# Redesigning a minibinder for a Rap1a domain protein

The target is a Rap1a immunity protein domain-containing protein from a Betaproteobacteria bacterium.

Target sequence: MLGVTCLALLGLFKDAHAAKSIRFLTAGELQSSLLSESENIRFNGRNYIMGVVDALMLTKASPVCMDEKTEINAITDLIRLQMQQRPDLLRYNAASVVREVMVANFPCV

Starting binder: MKEEIMKALEERLDALYEEHGLEELPELREEVLDTVERRVEQYPDGDKEVLINIFFSYAVGFVAVALELAA

Computed backbone of the complex, before any changes:
């Protein structure tokens, strides 16, 4: 709890439900997992992405409109390539980066 | 094996919730566990600890973005 106190105070009202621990993983840490020589670590990264995508798709008024034919491997590759092309993204929250890439590539309009 | 995996995931998720003060969000906890359980049912047998780590990574991603969307 102590490690997130400053974060909670800074965003308390705006992020009441997310205030204390939005930063479980940085995009750089996600990239490292996806590029790991360990298959198990690569699967951890892939499943993190799957969790983000599933939550996005289950949200009412979801900001992401994805075709049922879209495969997780294609999404994983897209995320990996975006982080490779945009190394400035690596310092941000991984879930935020994944969400922004998904919104940009699968908009609802 | 699925029961053991789900029990371990619940324990890890509860620890995550306690560490970050998320006890006020029981609906999110239930939602992520329901979703993870469906994923666990689809996985072939494997090393229990490896599978727990994989599915916990899934749960962490789910919770992280869900918290952002609720903000």
């Amino acid at each position: 709890m102590l490690g997130v106190t400053c974060l909670a105070l800074l965003g308390l009202f705006k992020d009441a439900h997310a205030a204390k621990s939005i930063r479980f993983l940085t995009a750089g840490e996600l990239q490292s997992s996806l590029l790991s020589e360990s298959e198990n670590i690569r699967f951890n990264g892939r499943n993190y992405i799957m969790g983000v995508v599933d939550a996005l798709m289950l949200t009412k008024a979801s900001p992401v409109c994805m075709d049922e034919k879209t495969e997780i491997n294609a999404i994983t590759d897209l995320i990996r390539l975006q982080m490779q092309q945009r190394p400035d993204l690596l310092r941000y929250n991984a879930a935020s980066v994944v969400r922004e890439v998904m919104v940009a590539n699968f908009p609802c309009v | 094996m699925k029961e053991e995996i789900m029990k371990a995931l619940e324990e890890r998720l509860d620890a995550l919730y306690e560490e970050h003060g998320l006890e006020e969000l029981p609906e999110l906890r239930e939602e992520v566990l329901d979703t993870v359980e469906r994923r666990v049912e689809q996985y072939p047998d494997g090393d229990k600890e490896v599978l727990i780590n994989i599915f916990f990574s899934y749960a962490v991603g789910f919770v992280a973005v869900a918290l952002e969307l609720a903000a």

Every structure and outcome here is computed, and none is measured.

## Design 1

First come Glu19→Ile, Val50→Asn, Ser57→Tyr and Tyr58→Val, and the predicted call is sharply reduced binding. Binder Tyr58 lies across the target's Asn47, Met50 and Gly51 and hydrogen-bonds to its Asp54, whereas valine reaches only Asn47. The new Tyr57 meets target Leu25, Asn44, Asn47 and Tyr48, possibly crowding a spot suited to serine. The starting binder remains the template for further changes.

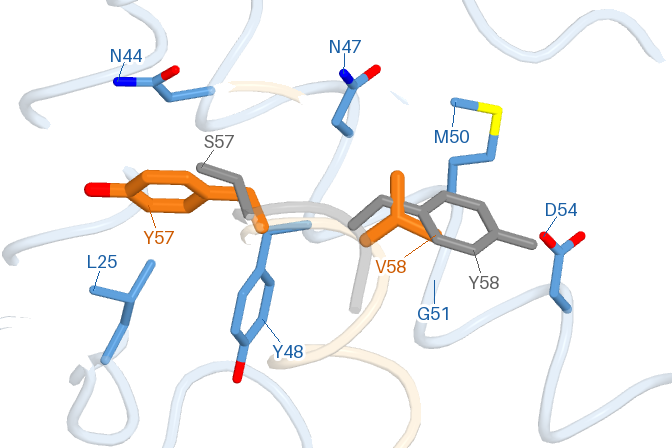
Tyr58→Val and Ser57→Tyr, with old side chains gray, new ones orange, and target residues including Asn47, Tyr48 and Asp54 blue. The close-ups each come from a single predicted structure, whose polar contacts are dashed; some don't hold up in repeat predictions, and the text doesn't count them.

## Design 2

With Tyr58→Ala and Leu67→Ala installed, the binder is expected to prove far inferior. Ala58 keeps only the target's Asn47, Ala67 loses the hydrophobic contact with target Phe24, and the binder shifts position. Either truncation, or their combination, could be responsible.

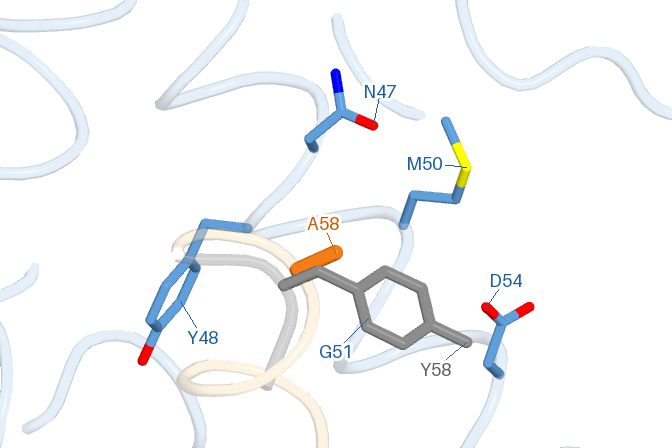
Tyr58→Ala beside target Asn47, Met50, Gly51 and Asp54.

## Design 3

The Ser57→Thr and Ala71→Lys variant shows poorer predicted binding. Lys71 makes no lasting contact, so suspicion falls on Thr57. It gains the target's Tyr48 while binder Val60 loses that ring and binder Val50 leaves target Asn40. Even an extra methyl group may disturb how the helix sits.

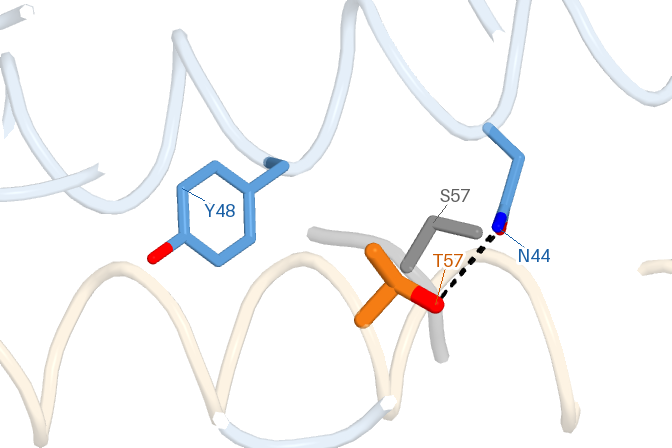
Ser57→Thr beside target Asn44 and Tyr48.

## Design 4

Tyr58→Ile and Phe62→Trp are predicted to render the binder much less potent than the template. The original rings cover the surface around the target's Gly51, which a branched isoleucine and a broader tryptophan may fit poorly. The variant cannot be placed reliably, so this is conjecture.

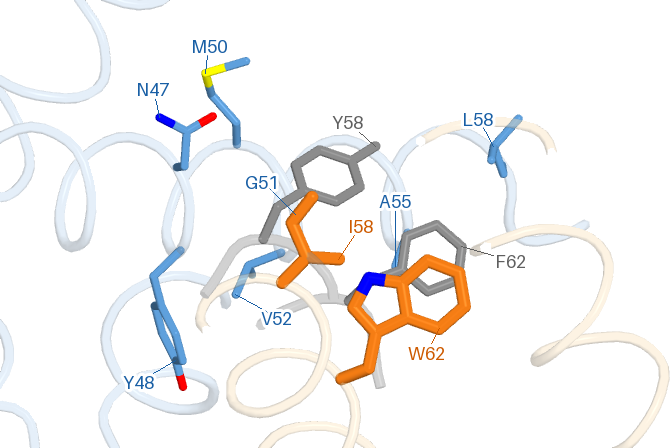
Tyr58→Ile and Phe62→Trp laid onto the template's pose, near target Met50, Gly51 and Ala55.

## Design 5

For Leu25→Ile, Tyr43→Asp, Val50→Thr and Ile54→Val, the computed verdict is reduced binding. Asp43 loses tyrosine's hydrogen bond to the target's Asn47, and Thr50 only grazes target Asn40. Val54 preserves isoleucine's contacts and Ile25 stays off the interface, making binder positions 43 and 50 the likelier causes.

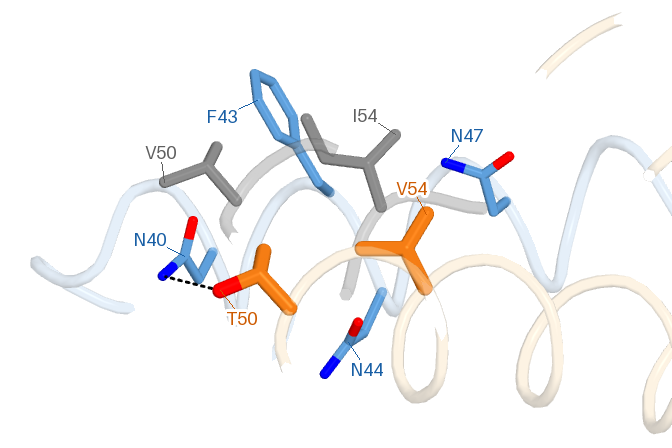
Ile54→Val and Val50→Thr among target Asn40, Phe43, Asn44 and Asn47.

## Design 6

With Ile54→Ala and Val63→Ile in place, the prediction is a superior binder. Ala54 still rests against the target's Phe43 and Asn47 and keeps the backbone hydrogen bond to its Asn44, while Ile63 stays on target Phe24.

Binder Tyr43, Phe55 and Val65 gain contacts with target Phe43, Asn47 and Ala55, respectively. The smaller alanine may let its neighbours settle closer, though neither change is tested alone. This design becomes the template.

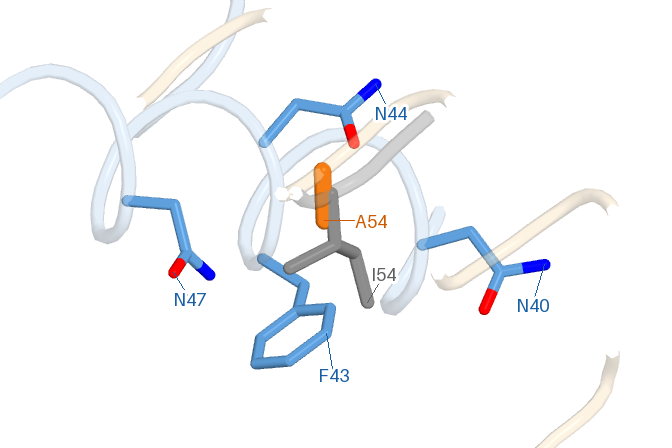
Ile54→Ala beside target Phe43, Asn44 and Asn47.

## Design 7

The Leu16→Met, Asn53→Gln, Tyr58→Phe and Phe62→Tyr variant shows essentially unchanged predicted binding. Both rings keep their neighbours, but Phe58 cannot hydrogen-bond to the target's Asp54, suggesting that bond is dispensable. Binder residues 16 and 67 also slip off target Phe24 without evident net cost. The template stays.

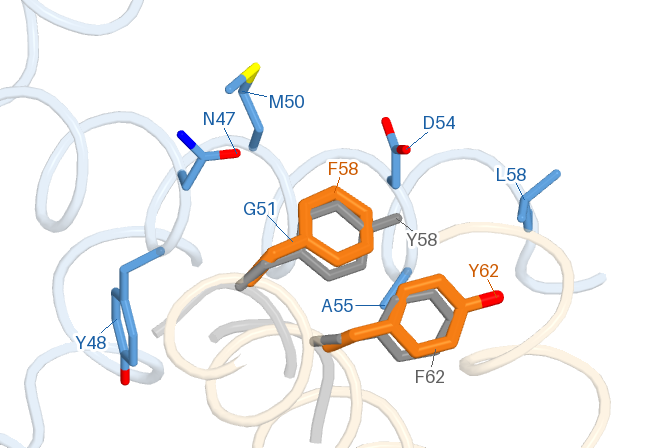
Tyr58→Phe and Phe62→Tyr over target Met50, Gly51, Asp54 and Ala55.

## Design 8

Leu16→Val, Glu19→Ser, Phe62→Arg and Glu68→Ala are expected to leave the binder about as potent as the template. Arg62 still covers the target's Gly51, Asp54 and Ala55, its long chain perhaps standing in for the ring. Ala68 gives up a hydrogen bond to target Ser96 and a salt bridge to target Arg99, so neither looks essential. The changes are not kept.

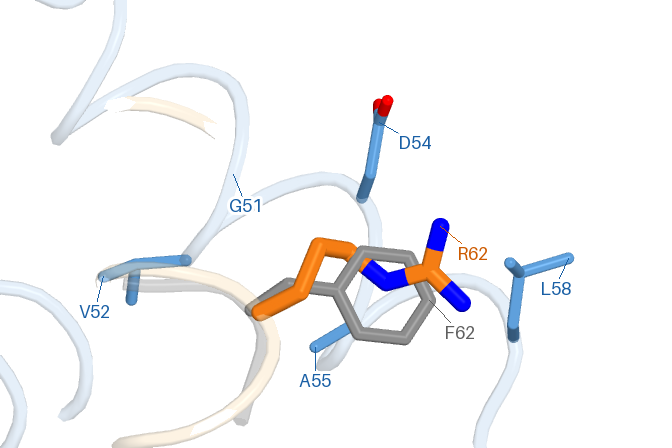
Phe62→Arg near target Gly51, Asp54, Ala55 and Leu58.

## Design 9

Next are Leu51→Arg, Tyr58→Leu, Val65→Leu and Ala66→Ser, and the predicted call is enhanced binding. Leu65 retains valine's contacts with the target's Val52, Ala55, Leu56 and Arg99 and extends to its Ala95, plausibly filling this largely hydrophobic patch better.

Leu58 holds target Asn47, Met50 and Gly51 but releases Asp54, which binder Thr35 now meets. Ser66 brushes target Ala55, and Arg51 has no steady partner. No single change can claim the gain, and all four enter the template.

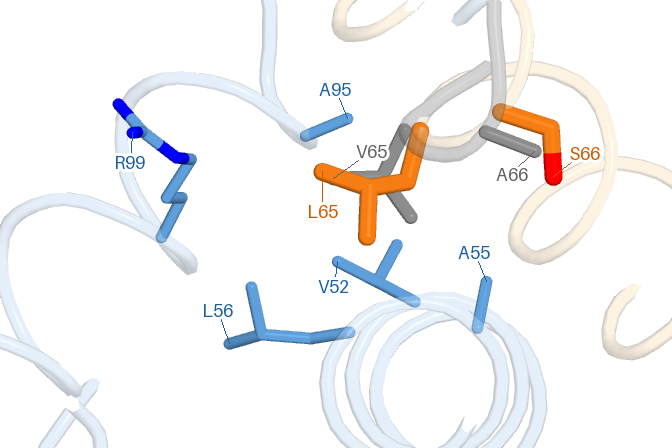
Val65→Leu and Ala66→Ser near target Val52, Ala55, Leu56, Ala95 and Arg99.

## Design 10

With Ala54→Gly and Phe62→Tyr installed, the binder is expected to prove roughly equivalent. Gly54 loses contact with the target's Phe43 and Asn47, but the backbone hydrogen bond to its Asn44 survives. Tyr62 covers the same surface as phenylalanine, its hydroxyl adding no evident bond. The template stands.

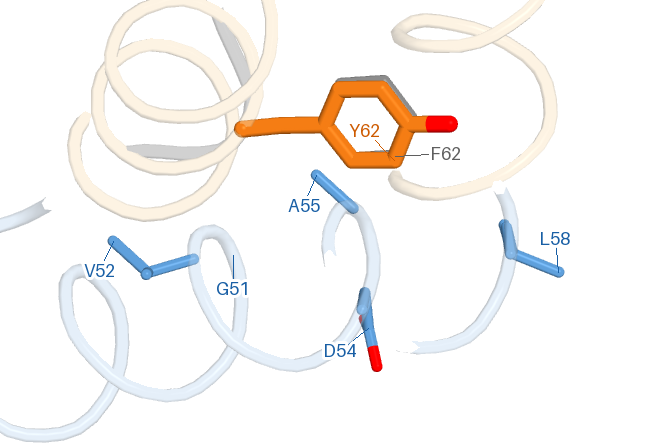
Phe62→Tyr near target Gly51, Asp54, Ala55 and Leu58.

## Design 11

The Thr35→Ser and Glu68→Ser variant shows much the same computed binding. Ser35 trades packing against the target's Asp54 for a hydrogen bond to it, while the short Ser68 loses the bond to target Ser96. These effects may be small or may cancel, and neither change is adopted.

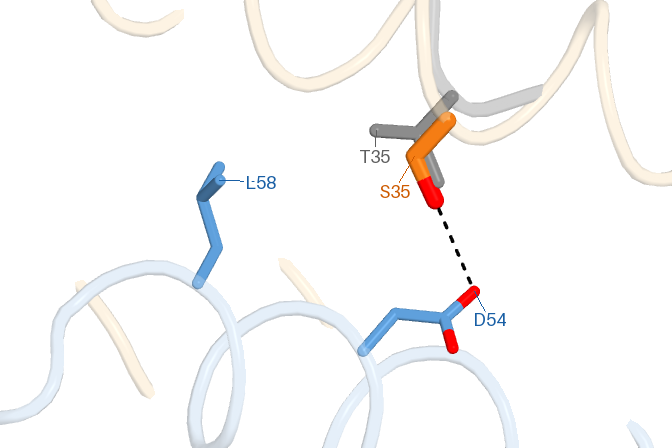
Thr35→Ser beside target Asp54 and Leu58.

## Design 12

Glu19→Met, Leu58→Trp, Phe62→Ala and Glu68→Leu are predicted to make the binder less potent than the template. Trp58 gains a hydrogen bond to the target's Asp54, but Ala62 abandons target Asp54, Ala55 and Leu58, keeping only Gly51. Binder Arg39 and Tyr43 also come off target Met50. The lost packing seems to outweigh the new bond.

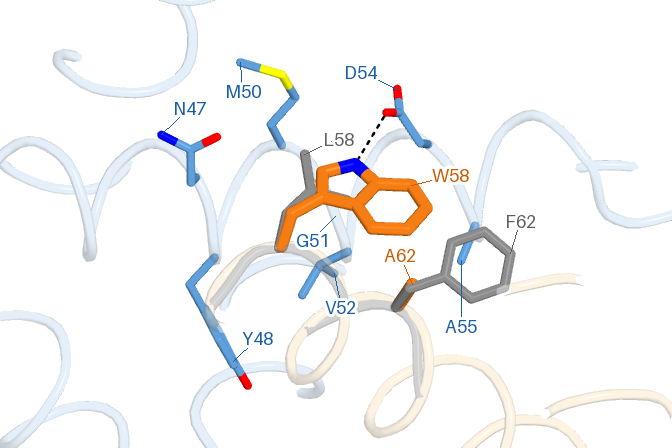
Leu58→Trp and Phe62→Ala over target Met50, Gly51, Asp54 and Ala55.

## Design 13

For Ser57→Trp and Gly61→Leu, the computed verdict is greatly reduced binding. In the template, Ser57 nestles against the target's Asn44 and Tyr48, and Gly61 skims its Tyr48, Gly51 and Val52. Large side chains here probably hold the proteins apart, although no dependable model of the complex emerges to confirm it.

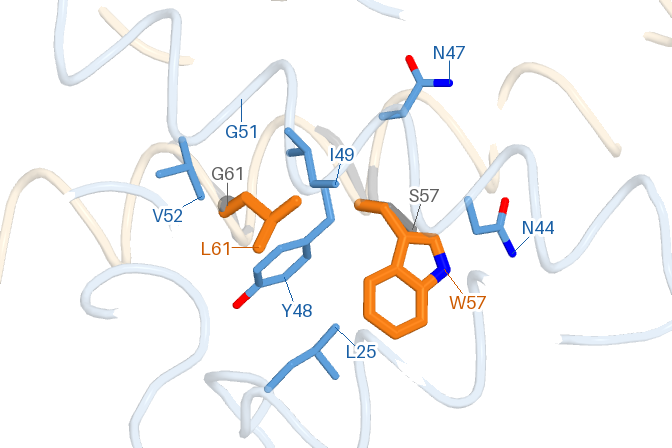
Ser57→Trp and Gly61→Leu laid onto the template's pose, near target Asn44, Tyr48, Gly51 and Val52.

## Design 14

With Tyr43→Leu, Leu58→Ser, Val60→Trp and Phe62→His in place, the prediction is a far inferior binder. Leu43 and Ser58 both lose the target's Met50, and His62 loses its Asp54 and Leu58. Ser58 hydrogen-bonds to the backbone of target Asn47 and Trp60 reaches target Arg23, but these gains apparently cannot offset the thinner hydrophobic cover.

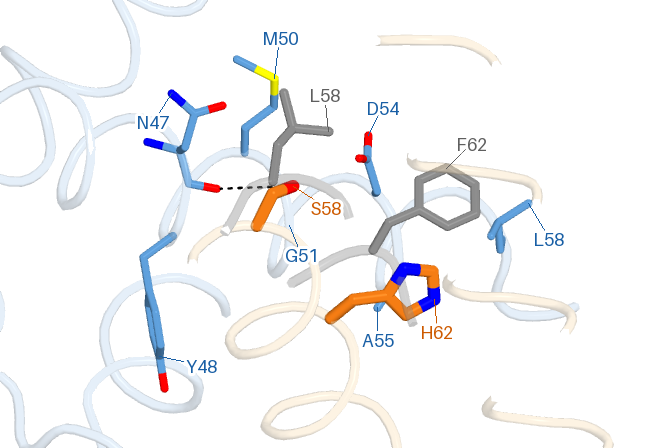
Phe62→His and Leu58→Ser near target Asn47, Met50, Asp54 and Leu58.

## Design 15

The Arg39→Gln, Val60→Glu, Ala64→Leu and Leu67→Ile variant shows much poorer predicted binding. Neutral Gln39 forfeits the salt bridge to the target's Asp54, and Glu60 puts a charge against target Tyr48 where valine offers a nonpolar surface. The bulkier Leu64 adds target Ile22, while Ile67 leaves target Phe24. Any of these could contribute.

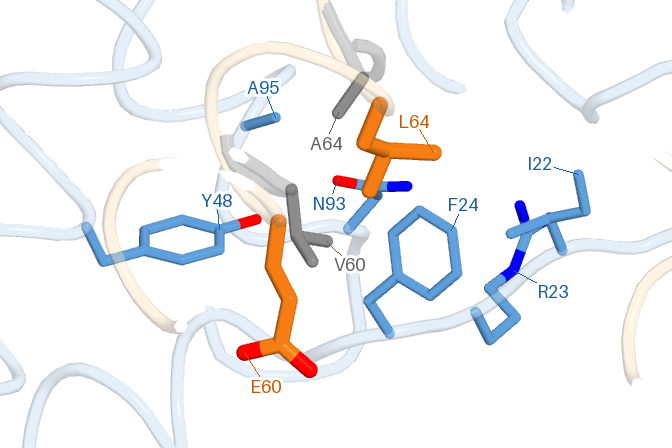
Ala64→Leu and Val60→Glu near target Ile22, Phe24 and Tyr48.

## Design 16

Ala54→Gly, Leu58→Ala, Ile63→Val and Leu65→Ala are expected to leave the binder about equally potent. Val63 stays on the target's Phe24, but Ala58 keeps only target Asn47 and Ala65 only target Val52. New contacts, including binder Phe56 with target Ile22 and binder Leu69 with target Leu56, may compensate, though they do not fully explain such tolerance. The template is retained.

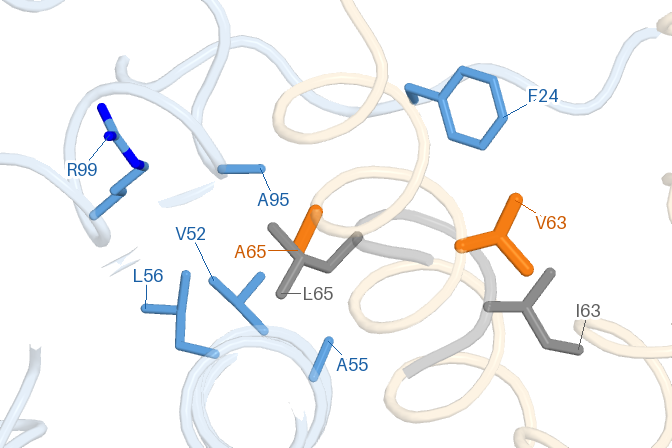
Leu65→Ala and Ile63→Val near target Phe24, Val52, Leu56 and Ala95.

## Design 17

For Arg39→Ser and Leu67→Phe, the predicted call is reduced binding. Ser39 loses the salt bridge to the target's Asp54 and scarcely reaches its Met50, while Phe67 meets target Ile22 in place of Phe24. These losses echo design 15, but the two positions again change together, so their effects cannot be separated.

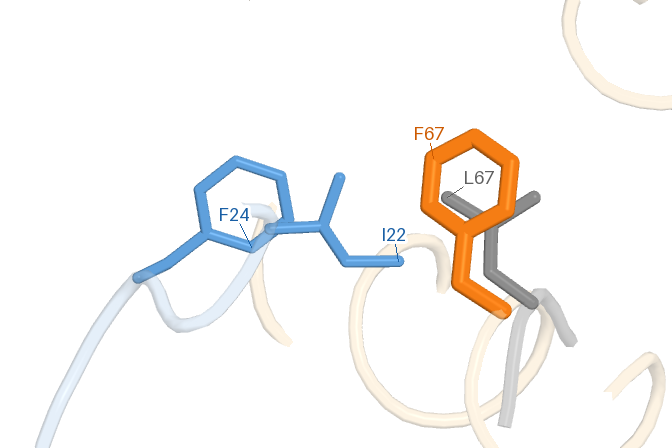
Leu67→Phe beside target Ile22 and Phe24.

## What this target wants

Design 9 is the best overall, with far better predicted binding than the start. It carries Leu51→Arg, Ile54→Ala, Tyr58→Leu, Val63→Ile, Val65→Leu and Ala66→Ser.

Final binder: MKEEIMKALEERLDALYEEHGLEELPELREEVLDTVERRVEQYPDGDKEVRINAFFSLAVGFIALSLELAA

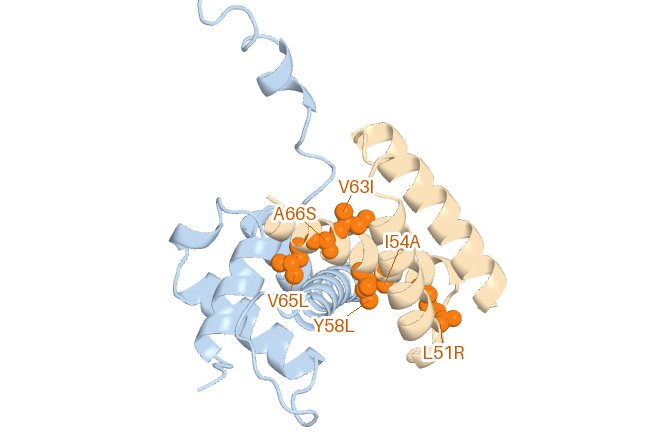
The final complex, with the target pale blue, the binder pale orange and side chains that differ from the start as orange spheres.

The predictions favor a closely seated third helix with small residues along its contact face: alanine or glycine at binder position 54, serine at 57 and glycine at 61. Around these they favor nonpolar side chains, with Val60 on the target's Tyr48, Leu58 on its Met50, Leu65 near its Val52 and Leu56, and Ile63, Ala64 and Leu67 around its Phe24. Both Leu58 and Leu65 can shrink to alanine in at least one combination.

Binder position 62 appears to need enough reach to cover the target's Gly51, Asp54 and Ala55, as phenylalanine, tyrosine and arginine do. Binder Arg39, with its salt bridge to target Asp54, and binder Tyr43 look worth keeping, while binder Glu68 seems replaceable.

The predictions argue against added bulk at binder positions 57 and 61, a charge or large ring at 60, and alanine, histidine or tryptophan at 62. Each of these lessons is inferred from changes made in groups.